# Varying a nanobody against the GsiA surface

The site on GsiA, a bacterial glutathione import ATP-binding protein, poses a mixed chemical problem. Aromatic and aliphatic side chains lie among charged residues and exposed loop backbone. A binder has to cover the nonpolar surface while compensating the polar groups that it takes away from water.

This series ranks variants of a 121-residue nanobody. All structures and shifts in binding are computational predictions, not experimental observations. Each step changes the parent, meaning the best design so far, and numbering is sequential along each chain rather than by an antibody scheme.

Target sequence: MSVLELKDVSISHVQGLEKNTVVHDVNVSIKAGECFGLVGPSGCGKSTLLWVLAGLNPHWSGGIRLLDQPLTPGKVFSGELRRRVQMVFQDPYASLHPKHRLRRALSEPLKLLGYQDIDDRLSEGFKLVGLSENMIDRYPHQLSGGQRQRVAIIRALLLEPKLLLLDEPTSALDMSVQAEILNLLNELKAKRDLTMIMVSHDPEVVDYMCDHAVTMKAGRIDKETFYD

Starting nanobody: QVQLVESGGGMVQPGGSLRLSCAASGFTFETVYESWVRRAPGKGPEWVSTIIVFYIAISYAESVEGRFTISRDNAKNTLYLQMNSLKPEDTALYYCAKLVADDSGNLKQYWGQGTQVTVSS

This is the structural model for those sequences.
């Protein structure tokens, strides 16, 4: 069963009247429960594709089916699609305001969407990533880098997504901490029956994490690899 | 009529600071993200920073991380870029951009005219 299907997808950046196509004629199929990798050097289009799938870049053409829904270029995602597709960013400080306690940072998405079981979801989130709940009233600077990234993962999981988009999730971490976070993501994939799409510049990370990957070069798929 | 107007550019010595502003007017629709993009002389556009309202997240280009801070003031509908420890390679025309959903769910991207930042001794 496919979670994502791309048919002849091209993606552009638009700046004023200038339009620059950065991803060209991509064809990909991703099955439920799979970890799929996009690997390539900076500027090759891999994060640009991820942004289309997150509903953040409307400037694409071709066919996209995401979680059994055809997408329309230029249309905002429904609230249900937004809930089912969540994202982990490269820098955990991107999603954790330095002057807010973790409780506030983690509660905001739930409050915006009208959830009533906020405390229960926060408690389960901390349990899932192996952090003590007593950290919830701390500020981000009171955590280690690995702890901050675990909290960023909680934030992405609070809405119980079906698809997790990972944008260079460990590139800012020391090598030993990187391994811990990658192992956590693998555990969460199995435990929560997640599908994951991971962007990385590091082929070793992709080889470790992914069932299926493509290498991108100059905005095109260069190589497709299936792992055992 | 939707308008984005940047201000706060100017000339500054290396190591100096500037604060750019981007005032938005003419719409009340939902903002998906807000960004700063720059274009140096003779170069193509380079992404600088984004606030992703949808996911309540902020991202920076590696070349400016730690030196630049993006922020917004919802009451004034204004986006800011605080630029510290400026280098000659930060010299560029700086644009703000927004992705906004209208009342029909159609996404529109808007750009400002740009404000010039020049870092030289």

## Step 1: E30Q, V32T and A101G

In the binder's CDR1, E30 forms a salt bridge with target R82, and V32 grazes target G55 and L56. In CDR3, A101 rests against target V76.

For the triple variant, binding to the target probably deteriorates, so the parent stays. The variant cannot be placed reliably. Losing the charge opposite R82 or the methyl group against V76 could be responsible, but no change is tested alone.

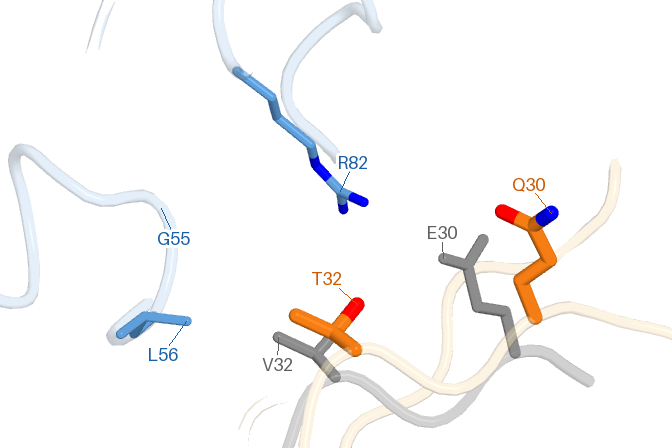
V32T and E30Q beside target G55, L56 and R82, with old side chains gray, new ones orange and target residues blue. Throughout, dashed lines are the polar contacts of just the one model drawn; the description keeps to bonds found in a majority of the models.

## Step 2: L107V

L107 in CDR3 lies against target P58, G74, K75 and V76, and its backbone hydrogen-bonds to that of G74.

Predicted binding by the L107V variant trails that of the parent, and leucine is retained. No dependable structure emerges. Valine is still nonpolar but is one carbon shorter and branches next to the backbone, so it may fit this patch less well.

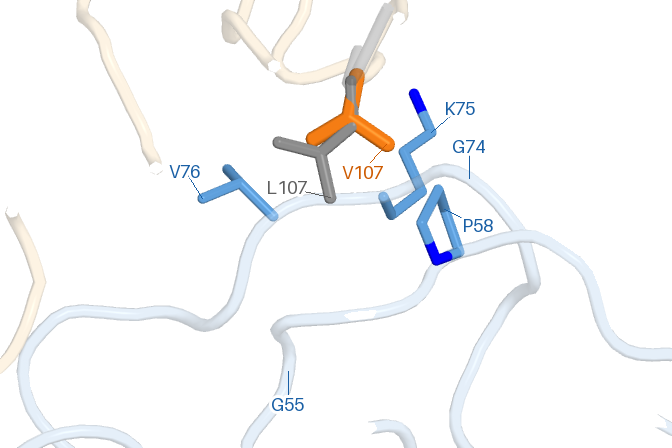
L107V beside target G55, P58, G74, K75 and V76.

## Step 3: E30D and I52G

Binder E30 pairs with target R82, while I52 in CDR2 contacts a hydrophobic cluster of target W51, L56 and F89.

In terms of predicted binding, the pair is a large setback from the parent and is dropped. The variant's placement is uncertain. Glycine would leave the cluster partly uncovered, a plausible cost, although the shorter aspartate may also reach R82 less easily.

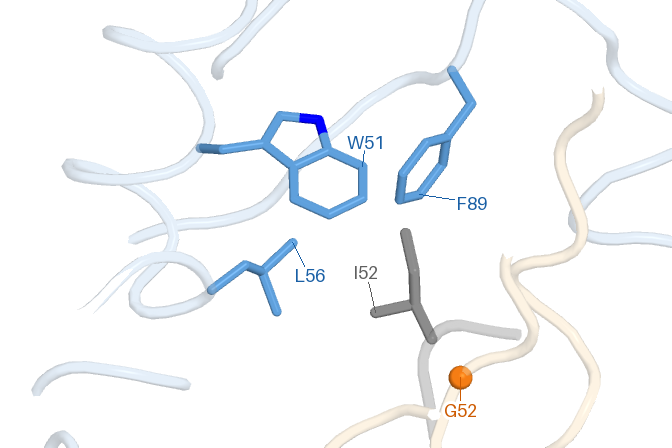
I52G laid onto the parent's pose, with target W51, L56 and F89.

## Step 4: Y33V, I52F and I58M

Y33 in CDR1 leans on target W51, and binder I52 meets the same hydrophobic cluster. I58 in CDR2 makes a backbone-to-backbone hydrogen bond with target A94.

Together, these changes are likely beneficial for binding, and the variant becomes the parent. V33 touches target L56, and F52 covers target W51, L56 and F89. M58 keeps the backbone bond and adds contact with target H97. The larger ring or the longer methionine may improve packing, but the credit cannot be divided.

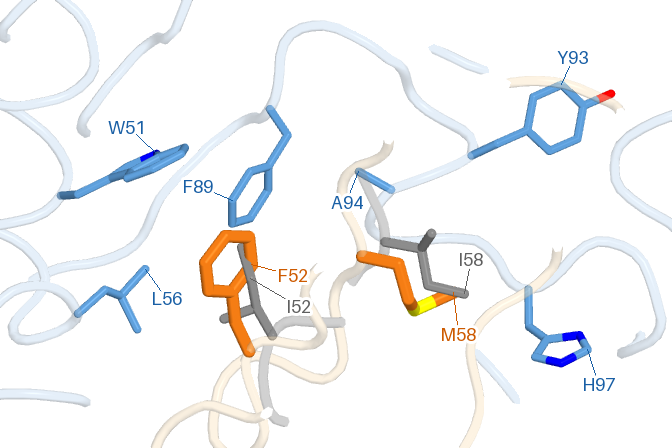
I52F and I58M among target W51, L56, F89, A94 and H97.

## Step 5: F52I, F54D and M58K

All three positions belong to CDR2. F52 sits on the target's hydrophobic cluster, F54 lies against target R82, and M58 engages target A94 and H97.

For this variant, binding probably deteriorates sharply, and the parent stands. Its contacts cannot be assigned with confidence. Aspartate might seem a natural partner for R82, but two charges now replace nonpolar side chains, and stripping water from them may cost more than any pairing returns.

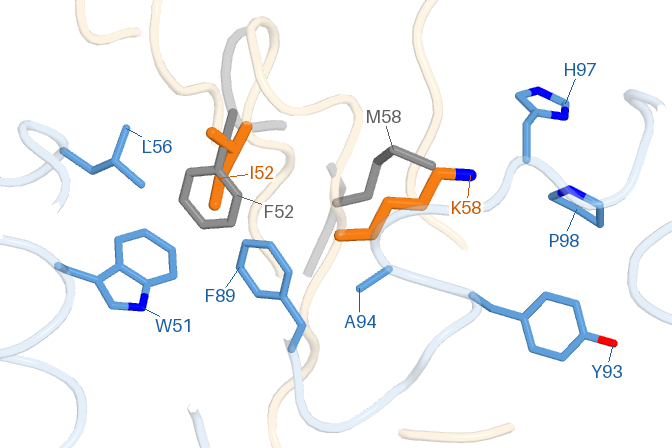
F52I and M58K near target W51, L56, F89, A94 and H97.

## Step 6: L107V with V33, F52 and M58

The valine change is now made in the parent from step 4, where binder L107 still contacts target P58 and the loop from G74 to V76.

Computed binding falls far behind that of the parent, so L107 stays. V107 touches P58, G74 and V76 but loses K75 and the backbone bond to G74. Elsewhere, binder W47 and M58 gain packing against target W51 and A94, respectively, while binder Y55 loses its packing against target A54. Leucine's shape may help hold the CDR3 backbone in register with the target loop.

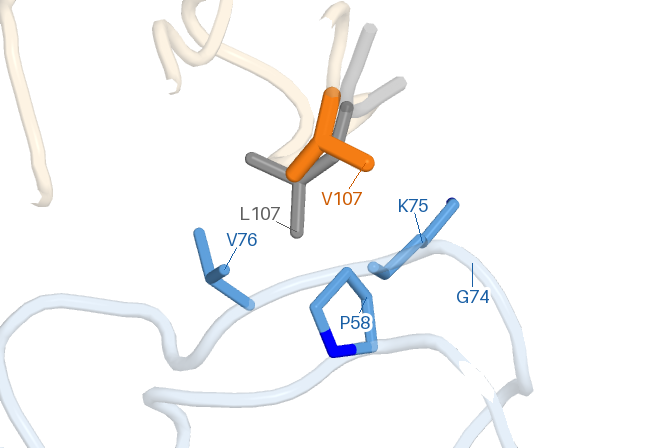
L107V against target P58, G74, K75 and V76.

## Step 7: A57N, M58L and L107S

In CDR2, A57 nestles against target F89 and S95, and M58 meets target A94 and H97. Binder L107 spans target P58 and the G74 loop.

For predicted binding, the combination is a major loss and is not kept. The model settles on no trustworthy arrangement. Serine probably gives up much of leucine's nonpolar contact, and asparagine may crowd F89, though neither effect is isolated.

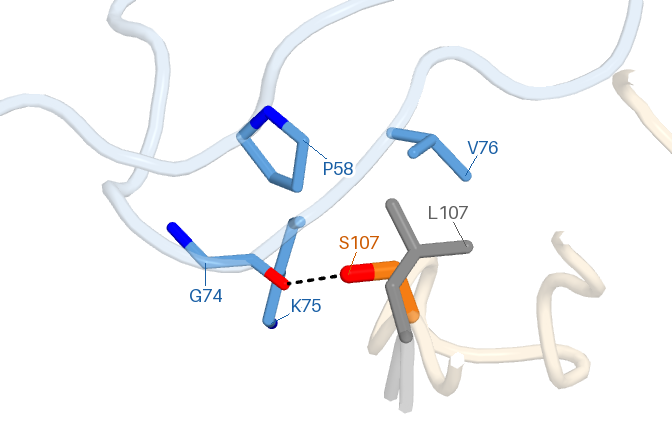
L107S with target P58, G74, K75 and V76.

## Step 8: V32Y and I56N

Binder V32 only brushes target G55 and V76. I56 in CDR2 contacts target E108 and P109, and its backbone hydrogen-bonds to target R155.

Relative to the parent, the pair is likely detrimental to binding, and it is set aside. Y32 reaches target V76 and R82, while binder A101 loses V76. N56 makes only glancing contact with target A94 and S95. The tyrosine may displace CDR3, or the amide may be poorly accommodated at 56; the contacts do not distinguish these readings.

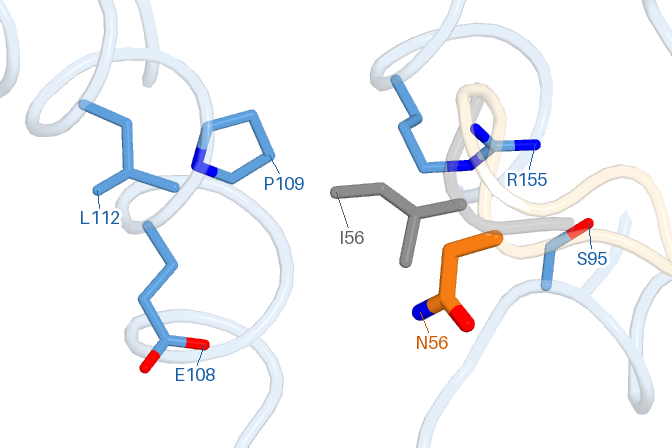
I56N near target S95, E108, P109, L112 and R155.

## Step 9: L107N

This change puts an amide of similar size in place of the binder leucine that contacts target P58, G74, K75 and V76.

For the L107N variant, binding probably weakens greatly, leaving the parent unchanged. There is no reliable structure to inspect. Because asparagine branches at the same carbon as leucine, the result suggests that the patch needs nonpolar character as well as a suitable shape.

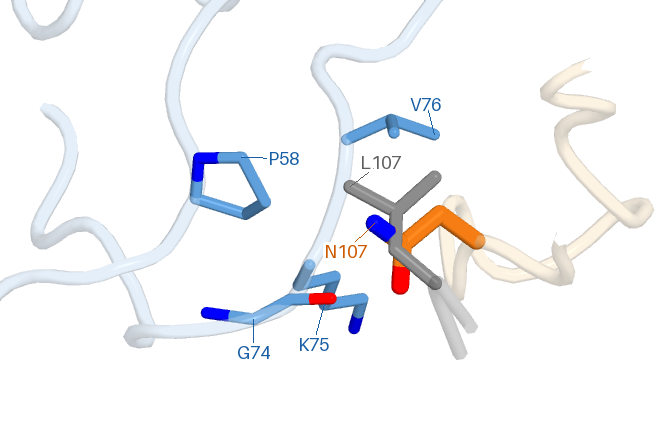
L107N beside target P58, G74, K75 and V76.

## Step 10: I56G

Glycine removes the side chain of binder I56, which touches target E108 and P109 while its backbone bonds to target R155.

Predicted binding by the I56G variant resembles that of the parent, which is retained. G56 merely skims target A94, S95 and R155, and binder M58 gains packing against A94. Either the isoleucine's contacts contribute little, or small adjustments nearby make up for them.

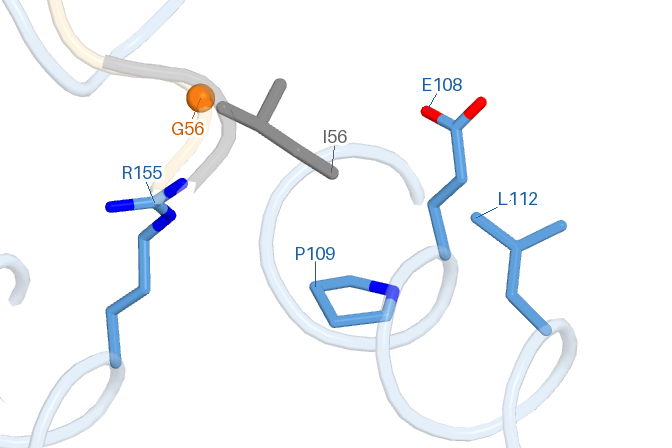
I56G with target E108, P109, L112 and R155.

## Step 11: F52V and Y55L

Binder F52 covers the hydrophobic cluster. Y55, also in CDR2, lies against target A54, L56 and Q86 and hydrogen-bonds to the backbone of target A54 and V85. Its own backbone bonds to target R155.

In terms of computed binding, the pair is a long way backward and is discarded. The new contacts are unresolved. Leucine cannot reproduce the bonds of the tyrosine hydroxyl, and valine offers the cluster less surface, so either or both could explain the loss.

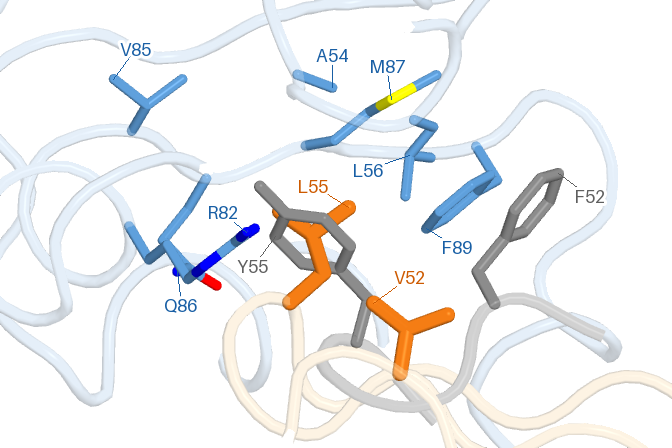
Y55L and F52V among target A54, L56, V85, Q86 and F89.

## Step 12: N106Y

N106 in CDR3 makes a hydrogen bond to target K75.

N106Y is likely beneficial for binding, and it is carried forward. In place of that bond, Y106 packs along target T72, G74 and K75, while binder L107 loses its packing against G74. A hydrogen bond on an exposed loop competes with water, so a broad ring laid over the loop may be worth more.

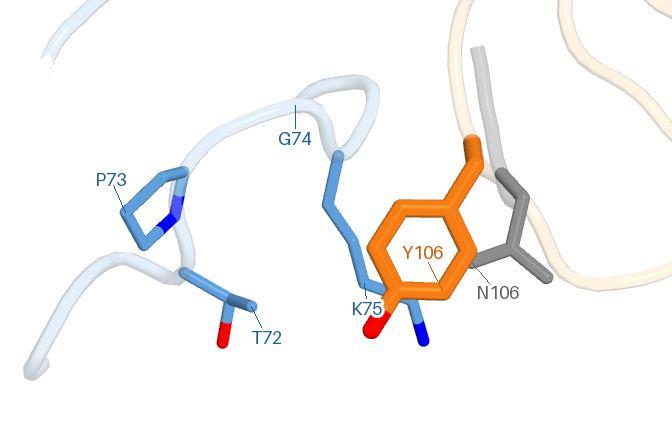
N106Y alongside target T72, P73, G74 and K75.

## Step 13: V33W and F52I

In this parent, binder V33 scarcely reaches target L56, while F52 contacts target W51, L56 and F89.

For the double variant, binding probably improves, making it the new parent. W33 packs against W51 and L56 and hydrogen-bonds to the backbone of L56. I52 keeps the phenylalanine's partners, while binder Y106 loses target T72. The indole plausibly helps by combining a wide nonpolar face with a hydrogen-bond donor. The smaller isoleucine may give it room, but the gain belongs to the pair.

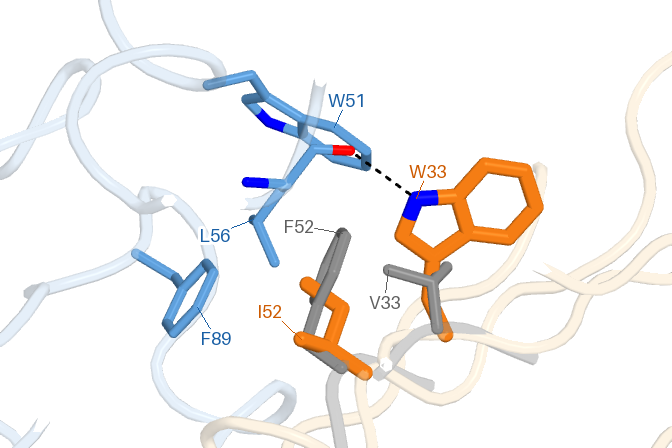
F52I and V33W against target W51, L56 and F89.

## Step 14: V32Q and I56Y

Binder V32 now rests on target L56. Binder I56 touches target P109 and bonds through its backbone to target R155.

Modelled binding by this variant is about level with that of the parent, which stays. Q32 hydrogen-bonds to target R82, Y56 bonds to and packs against target H97, and M58 gains packing against target A94. However, binder F54 and Y55 lose packing against target L56, and Y55 also against target A54. The gains and losses may cancel.

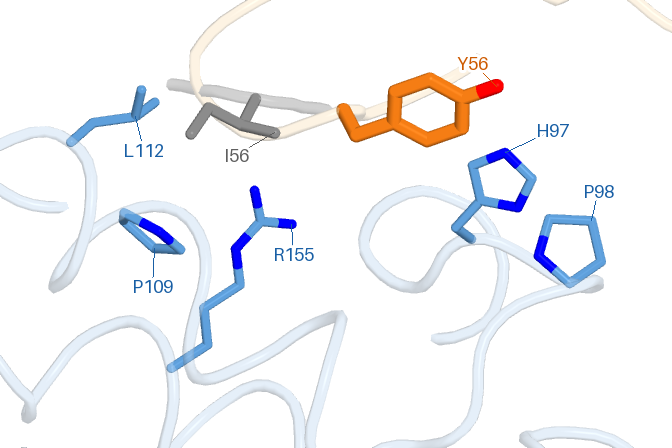
I56Y near target H97, P98, P109, L112 and R155.

## The design with Y33W, I58M and N106Y

The best design overall comes from step 13 and is predicted to bind far better than the start. Position 52 has returned to isoleucine, leaving three net changes. Confidence in the modelled interface is moderate.

Final nanobody: QVQLVESGGGMVQPGGSLRLSCAASGFTFETVWESWVRRAPGKGPEWVSTIIVFYIAMSYAESVEGRFTISRDNAKNTLYLQMNSLKPEDTALYYCAKLVADDSGYLKQYWGQGTQVTVSS

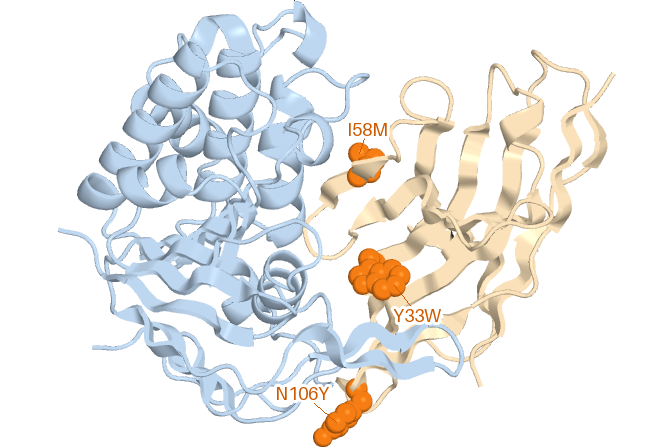
The whole final complex, with the target pale blue, the binder pale orange, and the side chains of W33, M58 and Y106 as orange spheres.

## What GsiA asks of a binder

The predictions favor substantial nonpolar coverage of target W51, L56 and F89, best supplied here by binder W33 and I52. Phenylalanine also serves at 52 alongside V33. Nearby, the best design keeps aromatic F54 and Y55, a small A57, M58 against target H97, and an acidic E30 opposite target R82. All of these positions are varied only in combinations, so their individual weights are uncertain.

The clearest preferences lie in CDR3, along the target's G74 to V76 loop, where single changes favor tyrosine over asparagine at 106 and leucine over valine or asparagine at 107. Binder position 56 appears more permissive and tolerates even glycine.

The predictions disfavor a shorter or polar side chain at 107. They also disfavor combinations that shrink 52 to valine or glycine, put charges at 54 and 58, or replace E30 or Y55. Added hydrogen bonds bring no expected gain in the variant that also gives up packing around target L56.